Researcher: A methionine on a helix of Acinetobacter Cas2, a CRISPR-associated endoribonuclease, sits at the heart of the site this nanobody is modelled against.

The target sequence is: MSAKLHHWICSYDIRHPKRLKKIHQVLSMLGIAINYSVFYLCLNEQQYLKLCQNLQRLIHIDDDIRLYRCASLQTATIVGCIAPMGIYLMNAQGQLF

The starting nanobody is: QVQLVESGGGVVQPGRSLRLSCAASGFTDDFIGEGWYRQAPGKQRELVASITSYGNLKNYADSVKGRFTISRDNSKNTMYLQMNSLKPEDTAVYYCAKAVLEDDDDPEMYWGQGTQVTVSS

Computed backbone of the complex, before any changes:
Amino acid sequence: MSAKLHHWICSYDIRHPKRLKKIHQVLSMLGIAINYSVFYLCLNEQQYLKLCQNLQRLIHIDDDIRLYRCASLQTATIVGCIAPMGIYLMNAQGQLF
Amino acid sequence: QVQLVESGGGVVQPGRSLRLSCAASGFTDDFIGEGWYRQAPGKQRELVASITSYGNLKNYADSVKGRFTISRDNSKNTMYLQMNSLKPEDTAVYYCAKAVLEDDDDPEMYWGQGTQVTVSS
Repeated sequence: MSAKLHHWICSYDIRHPKRLKKIHQVLSMLGIAINYSVFYLCLNEQQYLKLCQNLQRLIHIDDDIRLYRCASLQTATIVGCIAPMGIYLMNAQGQLF
Repeated sequence: QVQLVESGGGVVQPGRSLRLSCAASGFTDDFIGEGWYRQAPGKQRELVASITSYGNLKNYADSVKGRFTISRDNSKNTMYLQMNSLKPEDTAVYYCAKAVLEDDDDPEMYWGQGTQVTVSS
């Protein structure tokens, strides 16, 4: 119970290539990319707070990172055709298509 | 003292399979992600697959999707990469990696020593 996972969408706009590379590297190891500059994360509250603190240290005043609490990605609705790049589907097992 | 040790590399014919293992020791139960990178001669190191600390989210590079499977056995503190339908293009040194988020410090990437995988006829 104390480690209940929540779901987040992380969207970012990083203005410097070096900071962008670092932010992308961190998020790529902690979650899955679901669109350009958008990641899906499953974190408990402690992990979420630690991530926010780390991101705060990495960004500059010109950068923008937003984290939105959301339902599981399994409930996402797709409108239109499946794009081969930058948009992923997720099945009930958490696998990307 | 943190340590990552890869094993399971080798020389195989195209179409065959290999299973890589990454045994981890010395890591605390911190907020971490895990993955496999590879580096072919003359190329940059690239992410092959990653798995989150809770094991429910997995990423794969497009070039290996459908052929490679990442997994973790938490009881053995060991991460695996099952590589099926190997191609000559998969030839590289494979590195396991962990990303650790630290209090009061920048995120750290830890690397193993690497294991050679060679796919040739």

How do they meet?

Modeller: Every structure and outcome here is computed, not measured. Numbering runs sequentially along each chain, without an antibody scheme, and residues are the binder's unless I assign them to the target.

That methionine, target Met29, lies against framework Tyr37 and against Ala99 and Met109 of the CDR3 loop. CDR2 covers target Leu30, Ile32 and Tyr40, while CDR3 also reaches a helix carrying the target's positively charged Lys50 and Arg57. Each variant is built from and compared with the working design, the best one so far.

Researcher: Do Lys58 to Thr and Asp106 to Glu reduce the binder's affinity for the target?

Modeller: No, they raise the predicted affinity, and both enter the working design. Position 58 in CDR2 only grazes the target either way. In CDR3, Asp106 rests on target Leu58, and the longer Glu also reaches target Arg57. That arginine trades hydrogen bonds to the backbones of Glu102 and Asp105 for a salt bridge with Asp104. The charge pairing may help, though neither replacement is tested alone.

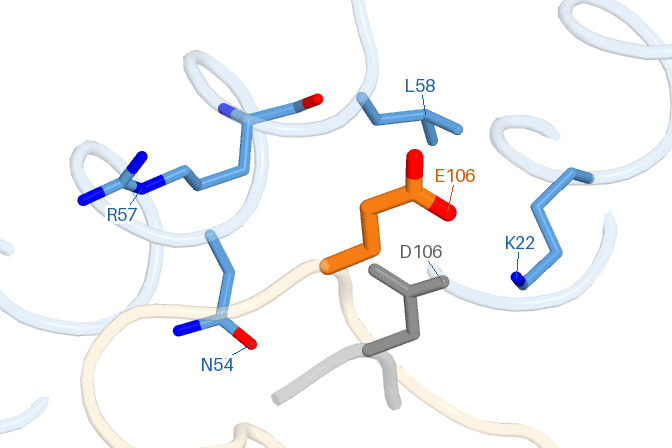
Asp106 to Glu, with the old side chain gray, the new one orange, and target Lys22, Asn54, Arg57 and Leu58 blue. These views use one predicted model apiece and draw its polar contacts as dashes; the text counts only contacts that most of the models share.

Researcher: Tell me whether Ser50 to Asp with Gly55 to Leu improves affinity.

Modeller: No, predicted affinity drops sharply, and no reliable complex emerges. In CDR2, Ser50 hydrogen-bonds to the backbone of target Ser28 and touches target Met29, while Gly55 skims target Leu5. Burying a charge beside methionine could be costly, as could losing glycine's flexibility.

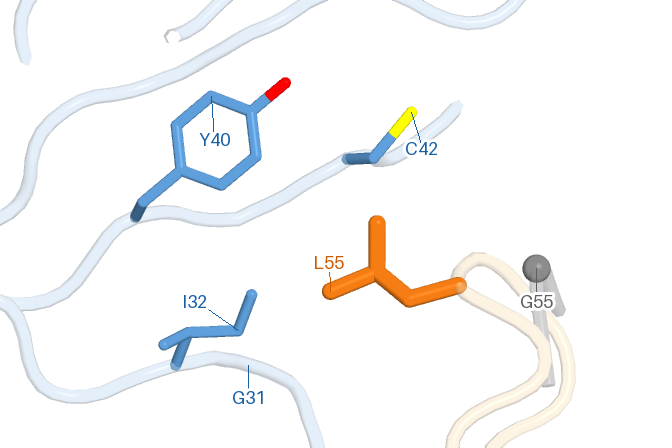
Gly55 to Leu, with target Gly31, Ile32, Tyr40 and Cys42.

Researcher: Could Gly33 to Glu and Tyr54 to Asp give a tighter hold?

Modeller: No, the modelled hold is far looser, with no dependable placement. Gly33 in CDR1 lies just by target Met29 and Leu30, and Tyr54 in CDR2 leans on target Leu5 and Gln47. A long, charged glutamate probably suits that hydrophobic spot poorly, though removing the ring may contribute.

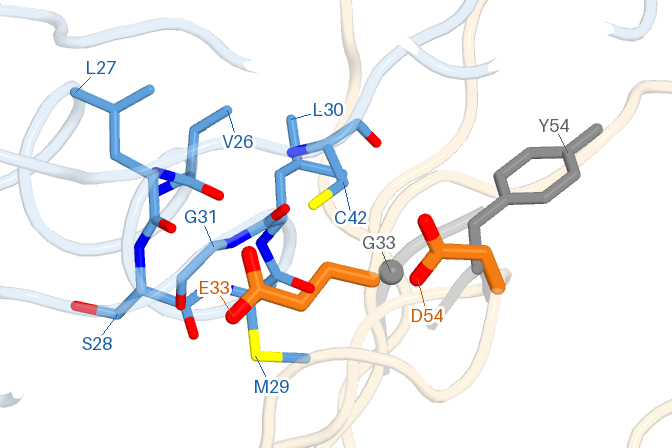
Gly33 to Glu and Tyr54 to Asp, laid onto the earlier pose, with target Met29, Leu30 and their neighbours.

Researcher: Do Phe31 to Trp and Asp103 to Asn reduce affinity?

Modeller: Yes, the predicted reduction is large, and the binder's position becomes uncertain. Phe31 in CDR1 nestles against target Leu30, Leu43 and Gln47, and Asp103 in CDR3 forms a salt bridge with target Lys50. Tryptophan may be too bulky, and neutral asparagine cannot keep that charge pair.

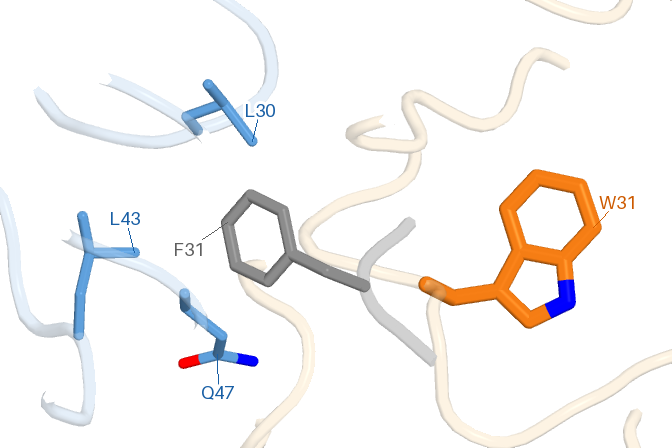
Phe31 to Trp, with target Leu30, Leu43 and Gln47.

Researcher: Does affinity improve with Gly33 to Ser and Glu34 to Asn?

Modeller: No, computed affinity drops. Both original CDR1 residues brush target Met29. Ser33 settles against it, but Asn34 has no consistent partner. The binder also docks differently, so the local contacts alone don't explain the loss.

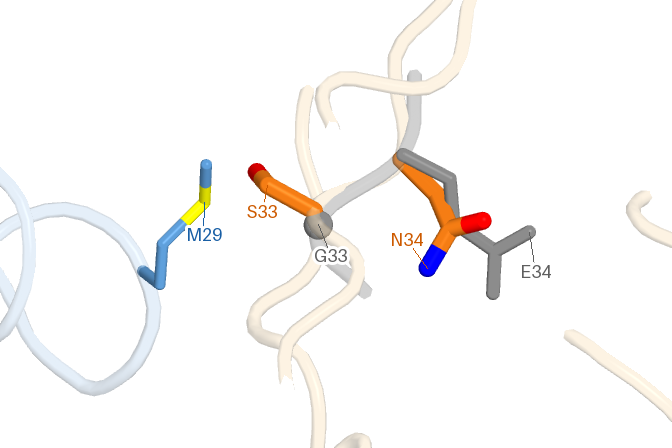
Gly33 to Ser and Glu34 to Asn near target Met29, with the old binder laid onto the new pose.

Researcher: Could Leu101 to Trp and Asp105 to Tyr tighten the hold?

Modeller: No, a looser hold is predicted. In CDR3, Trp101 keeps leucine's packing against target Lys50, Leu51 and Asn54 and adds target Leu30. Tyr105 engages target Lys50, Gln53 and Asn54, where aspartate made little contact. But target Lys50 loses its hydrogen bond to the backbone at 101 and its salt bridge with Asp103, and Glu102 loses its backbone bond to target Asn54. These losses may outweigh the added packing and a new Glu106 salt bridge to target Arg57.

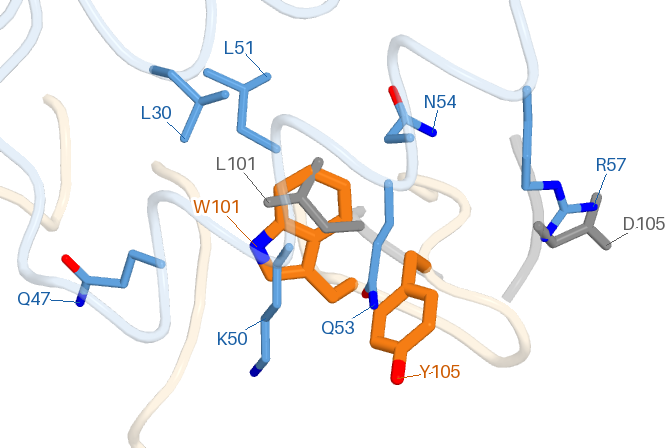
Leu101 to Trp and Asp105 to Tyr, with target Leu30, Lys50, Leu51, Gln53 and Asn54.

Researcher: Do Phe31 to Pro and Asp103 to Pro lower affinity?

Modeller: Yes, they lower the predicted affinity. Pro31 gives up the ring's contacts with target Leu30, Leu43 and Gln47. Pro103 loses the salt bridge to target Lys50 and only skims that helix. Either loss could matter, as could proline's constraint on each loop.

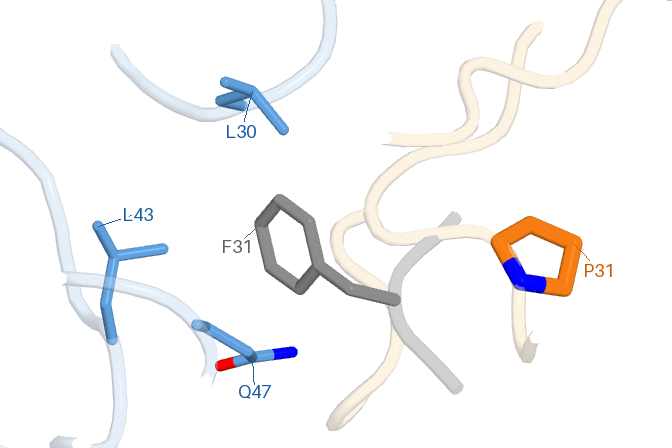
Phe31 to Pro, with target Leu30, Leu43 and Gln47.

Researcher: Tell me whether Asn59 to Glu with Lys98 to Glu improves affinity.

Modeller: No, expected affinity falls steeply, leaving no trustworthy arrangement. Asn59 in CDR2 hydrogen-bonds to the backbone of target Gly31 and touches target Ile32; Lys98 in CDR3 hardly reaches target Met29. Glutamate lacks asparagine's hydrogen-bond donor, and reversing the charge at 98 may unsettle an already acidic loop.

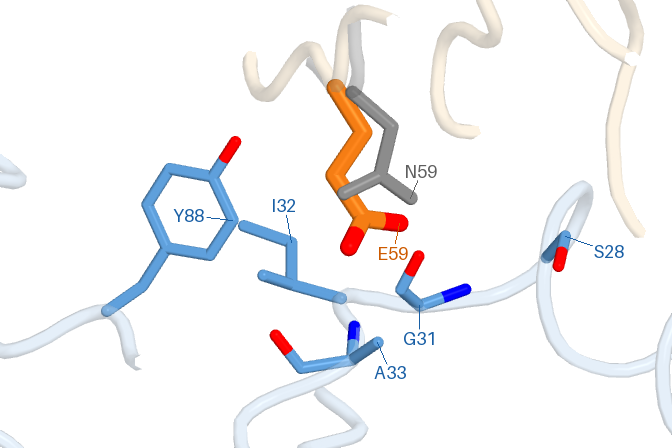
Asn59 to Glu, laid onto the earlier pose, with target Ser28, Gly31, Ile32 and Tyr88.

Researcher: Could Asn56 to Asp and Asp105 to Gly give a firmer hold?

Modeller: No, the modelled hold stays similar, so neither is kept. Asp56 in CDR2 grazes target Leu5 and Cys42, where asparagine had no regular contact. Gly105 turns a faint contact with target Arg57 into a backbone hydrogen bond. Elsewhere, contacts form with target Leu30 and Tyr88, while Phe31 leaves target Gln47. Neither original side chain appears essential.

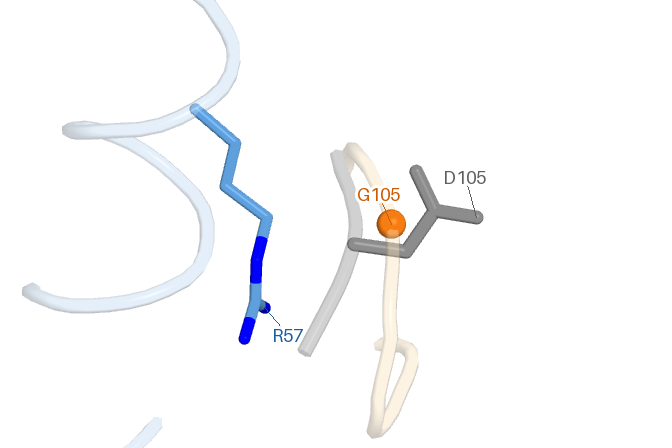
Asp105 to Gly, with target Arg57.

Researcher: Do Gly33 to Ala and Glu106 to Asp reduce affinity?

Modeller: Yes, predicted affinity is greatly reduced, with no convincing docking. Alanine adds a methyl group near target Met29 and Leu30, and aspartate shortens the side chain lying on target Arg57 and Leu58. The starting design also has Asp106, so that shortening alone hardly explains so large a fall.

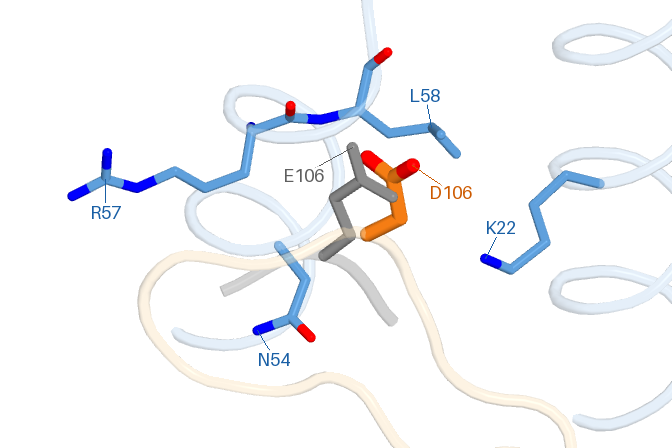
Glu106 to Asp, laid onto the earlier pose, with target Lys22, Asn54, Arg57 and Leu58.

Researcher: Does affinity improve with Gly33 to Ala and Tyr54 to Glu?

Modeller: Yes, computed affinity improves, and both join the working design. Ala33 fits against target Met29 and Leu30, which glycine scarcely reached. Glu54 exchanges tyrosine's packing for a hydrogen bond to target Gln47. Binder Ile32 and Leu47 gain contacts, while Phe31, Ser50 and Ala99 lose some. The methyl plausibly fills a hydrophobic gap, but the previous variant also carries it, so any benefit seems to depend on the accompanying residues.

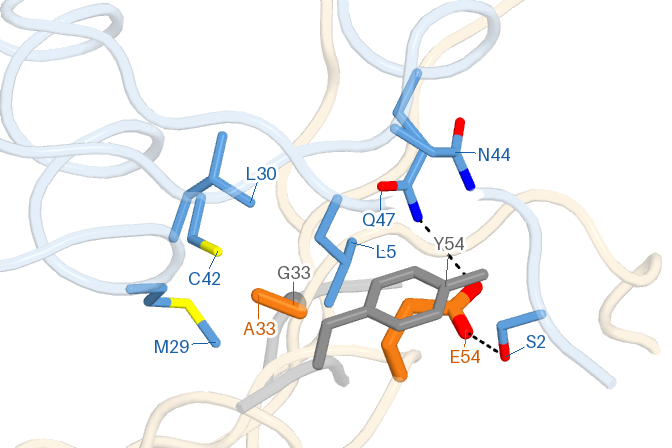
Tyr54 to Glu and Gly33 to Ala, with target Leu5, Met29, Leu30 and Gln47.

Researcher: Could Leu101 to Phe and Asp103 to Ser tighten the hold?

Modeller: No, the predicted hold is much looser, and the binder has no assured position. Leu101 fits against target Lys50, Leu51 and Asn54, while Asp103 pairs with the same lysine. A rigid ring may fit that helix surface poorly, and serine removes the charge.

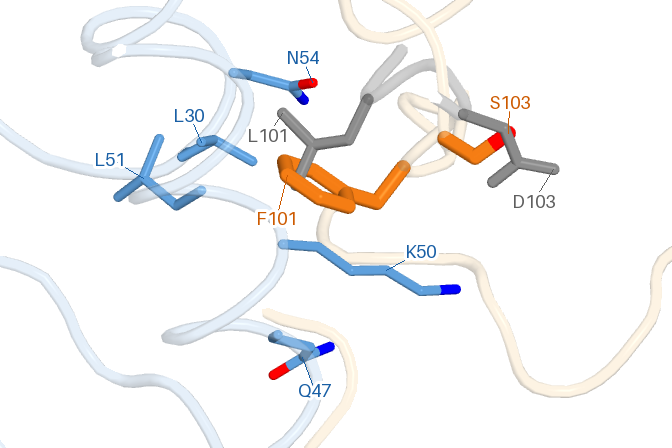
Leu101 to Phe and Asp103 to Ser, with target Lys50, Leu51 and Asn54.

Researcher: Do Ala99 to Leu and Asp105 to Gly reduce affinity?

Modeller: No, they raise the modelled affinity, and the working design takes both. In CDR3, Ala99 only brushes target Met29, whereas leucine spans target Val26, Met29 and Leu30. Position 105 stays marginal. Fuller hydrophobic coverage probably outweighs the losses elsewhere, including a Glu106 salt bridge to target Lys22, although leucine is not tested alone.

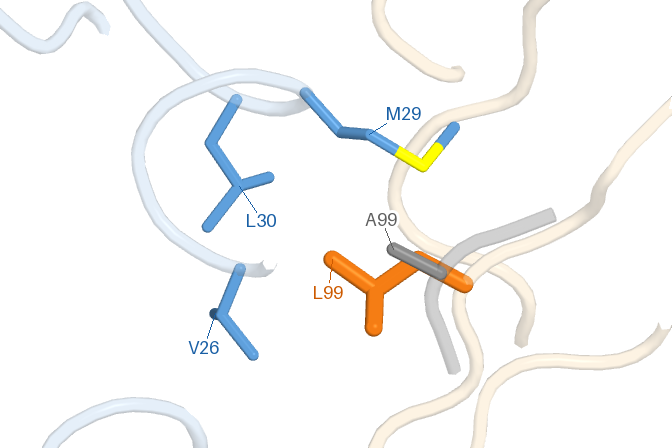
Ala99 to Leu, with target Val26, Met29 and Leu30.

Researcher: Tell me whether Gly105 to Leu with Pro107 to Asp improves affinity.

Modeller: No, predicted affinity drops. Pro107 in CDR3 sits against target Val26, Asn54 and Leu58, its backbone bonded to target Lys22; aspartate keeps none of this. Leu105 gains contact with target Arg57 and Glu108 pairs with target Lys22, but the loop's bonds to target Lys50 and Asn54 disappear. Proline may supply both nonpolar surface and loop shape.

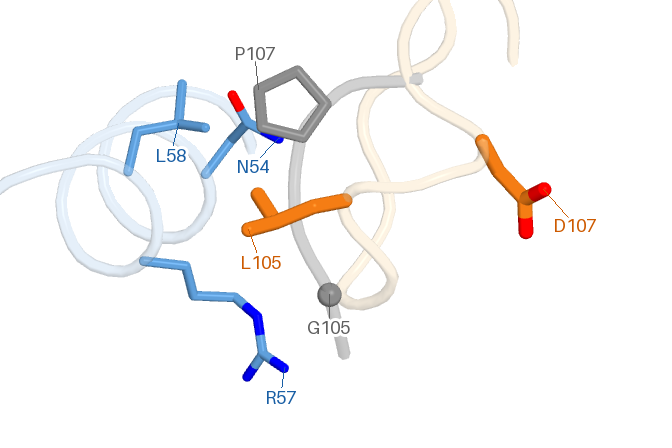
Pro107 to Asp and Gly105 to Leu, with target Asn54, Arg57 and Leu58 and the old binder laid onto the new pose.

Researcher: Could binder Ile32 to Val and Asn56 to Gly give a tighter hold?

Modeller: No, the expected hold stays similar. In CDR1, the shorter valine keeps target Leu30 but lets go of target Gln47, which Glu54 now leans on. Glycine drops asparagine's contact with target Leu5. These contacts appear dispensable, and the working design stands.

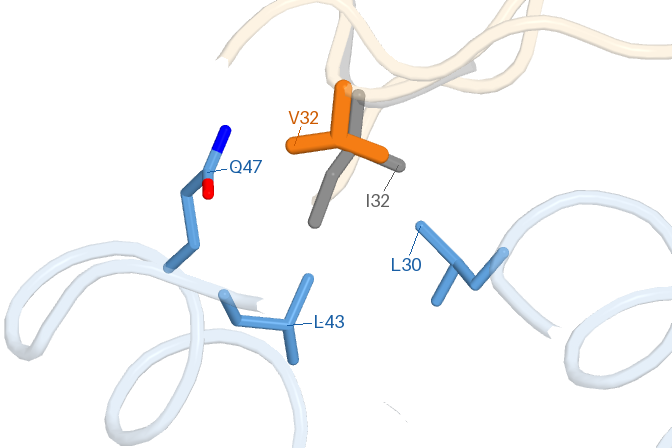
Binder Ile32 to Val, with target Leu30, Leu43 and Gln47.

Researcher: Do binder Ile32 to Val and Glu102 to Tyr lower affinity?

Modeller: No, they leave predicted affinity about as it is, and neither is kept. Valine again retains target Leu30. Tyr102 in CDR3 preserves the hydrogen bond to target Asn54. That bond uses the binder's backbone, which may explain why such different side chains serve.

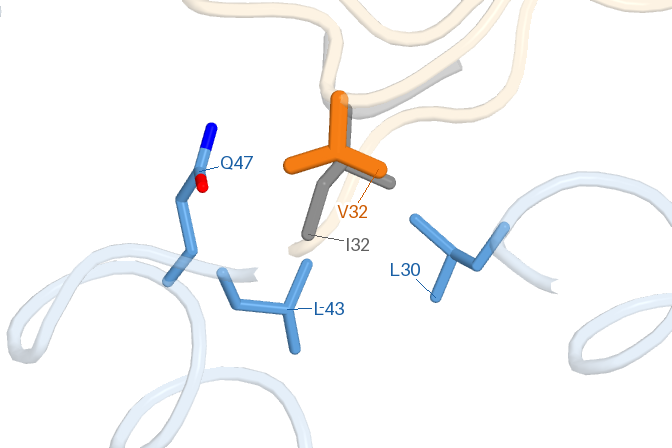
Binder Ile32 to Val, beside target Leu30, Leu43 and Gln47.

Researcher: Does affinity improve with binder Ile32 to Val and Glu34 to Thr?

Modeller: No, computed affinity is steady, and the working design stays. Threonine, like glutamate, only skims target Met29, suggesting that position 34 contributes little directly. Val32 still meets target Leu30, although Ala33 slips off it.

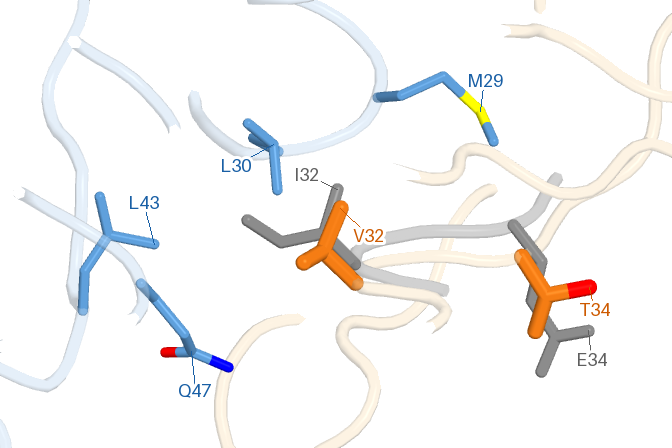
Binder Ile32 to Val and Glu34 to Thr, with target Met29, Leu30, Leu43 and Gln47.

Researcher: Could Asp103 to Thr and Gly105 to His tighten the hold?

Modeller: No, the modelled hold loosens. Thr103 touches target Lys50 and makes a backbone bond to target Arg57, but the salt bridge is gone. His105 stays as peripheral as glycine, and Glu106 comes away from target Arg57. The missing charge pair is a possible cause, as is a shift in the loop.

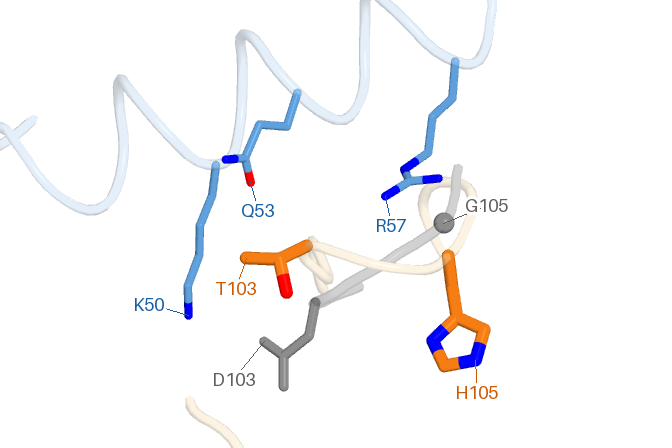
Asp103 to Thr and Gly105 to His, with target Lys50, Gln53 and Arg57.

Researcher: Do binder Ile32 to Val and Asp103 to Glu reduce affinity?

Modeller: No, predicted affinity is about unchanged, and neither is carried forward. Valine keeps target Leu30, while Glu103 finds no lasting partner. Losing the salt bridge to target Lys50 is therefore tolerable here, perhaps because a negative charge remains nearby. Leu101 also loses its backbone bond to that lysine, as in every Val32 variant, without evident cost.

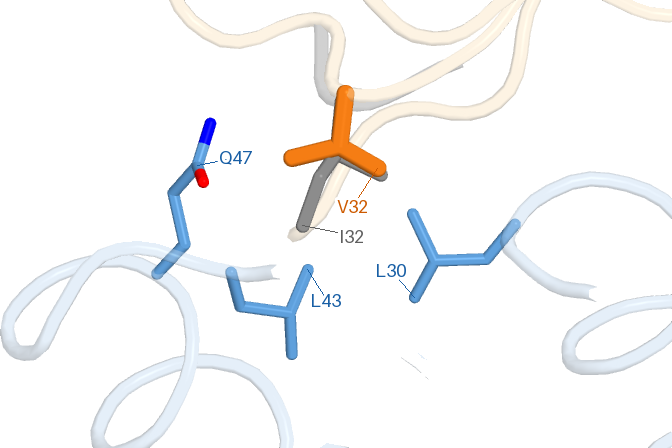
Binder Ile32 to Val, shown with target Leu30, Leu43 and Gln47.

Researcher: Which design is best overall?

Modeller: The one combining Lys58 to Thr, Asp106 to Glu, Gly33 to Ala, Tyr54 to Glu, Ala99 to Leu and Asp105 to Gly. It is predicted to bind far better than the start, with a confidently modelled interface.

Its sequence is: QVQLVESGGGVVQPGRSLRLSCAASGFTDDFIAEGWYRQAPGKQRELVASITSEGNLTNYADSVKGRFTISRDNSKNTMYLQMNSLKPEDTAVYYCAKLVLEDDGEPEMYWGQGTQVTVSS

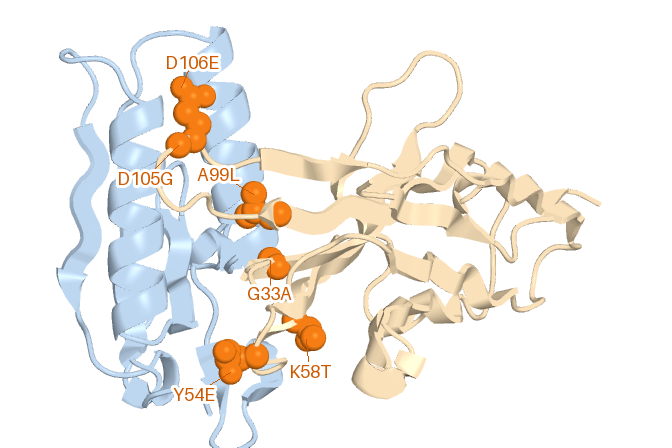
The whole final complex, with the target pale blue, the binder pale orange and side chains that differ from the start as orange spheres.

Researcher: What does this target want from a binder?

Modeller: The predictions favor close nonpolar coverage of target Val26, Met29 and Leu30. Here that comes from a small Ala33, a larger Leu99, isoleucine or valine at 32, and Tyr37, Leu47 and Met109. Ser50 and Asn59 add hydrogen bonds to the adjoining target backbone, and Leu57 covers target Ile32 and Tyr40.

Along the other helix, they favor leucine at 101, proline at 107, and acidic residues at 103, 104 and 106 near target Lys50 and Arg57. Positions 56 and 102 look more permissive.

Because the replacements come in pairs, the cautions are inferences. The predictions disfavor variants with acids at 33, 50, 59 or 107, aromatic rings at 101, or a neutral residue at 103. They favor filling the gaps around the target's methionine while preserving the shape of CDR3 and its negative charge beside the target's basic side chains.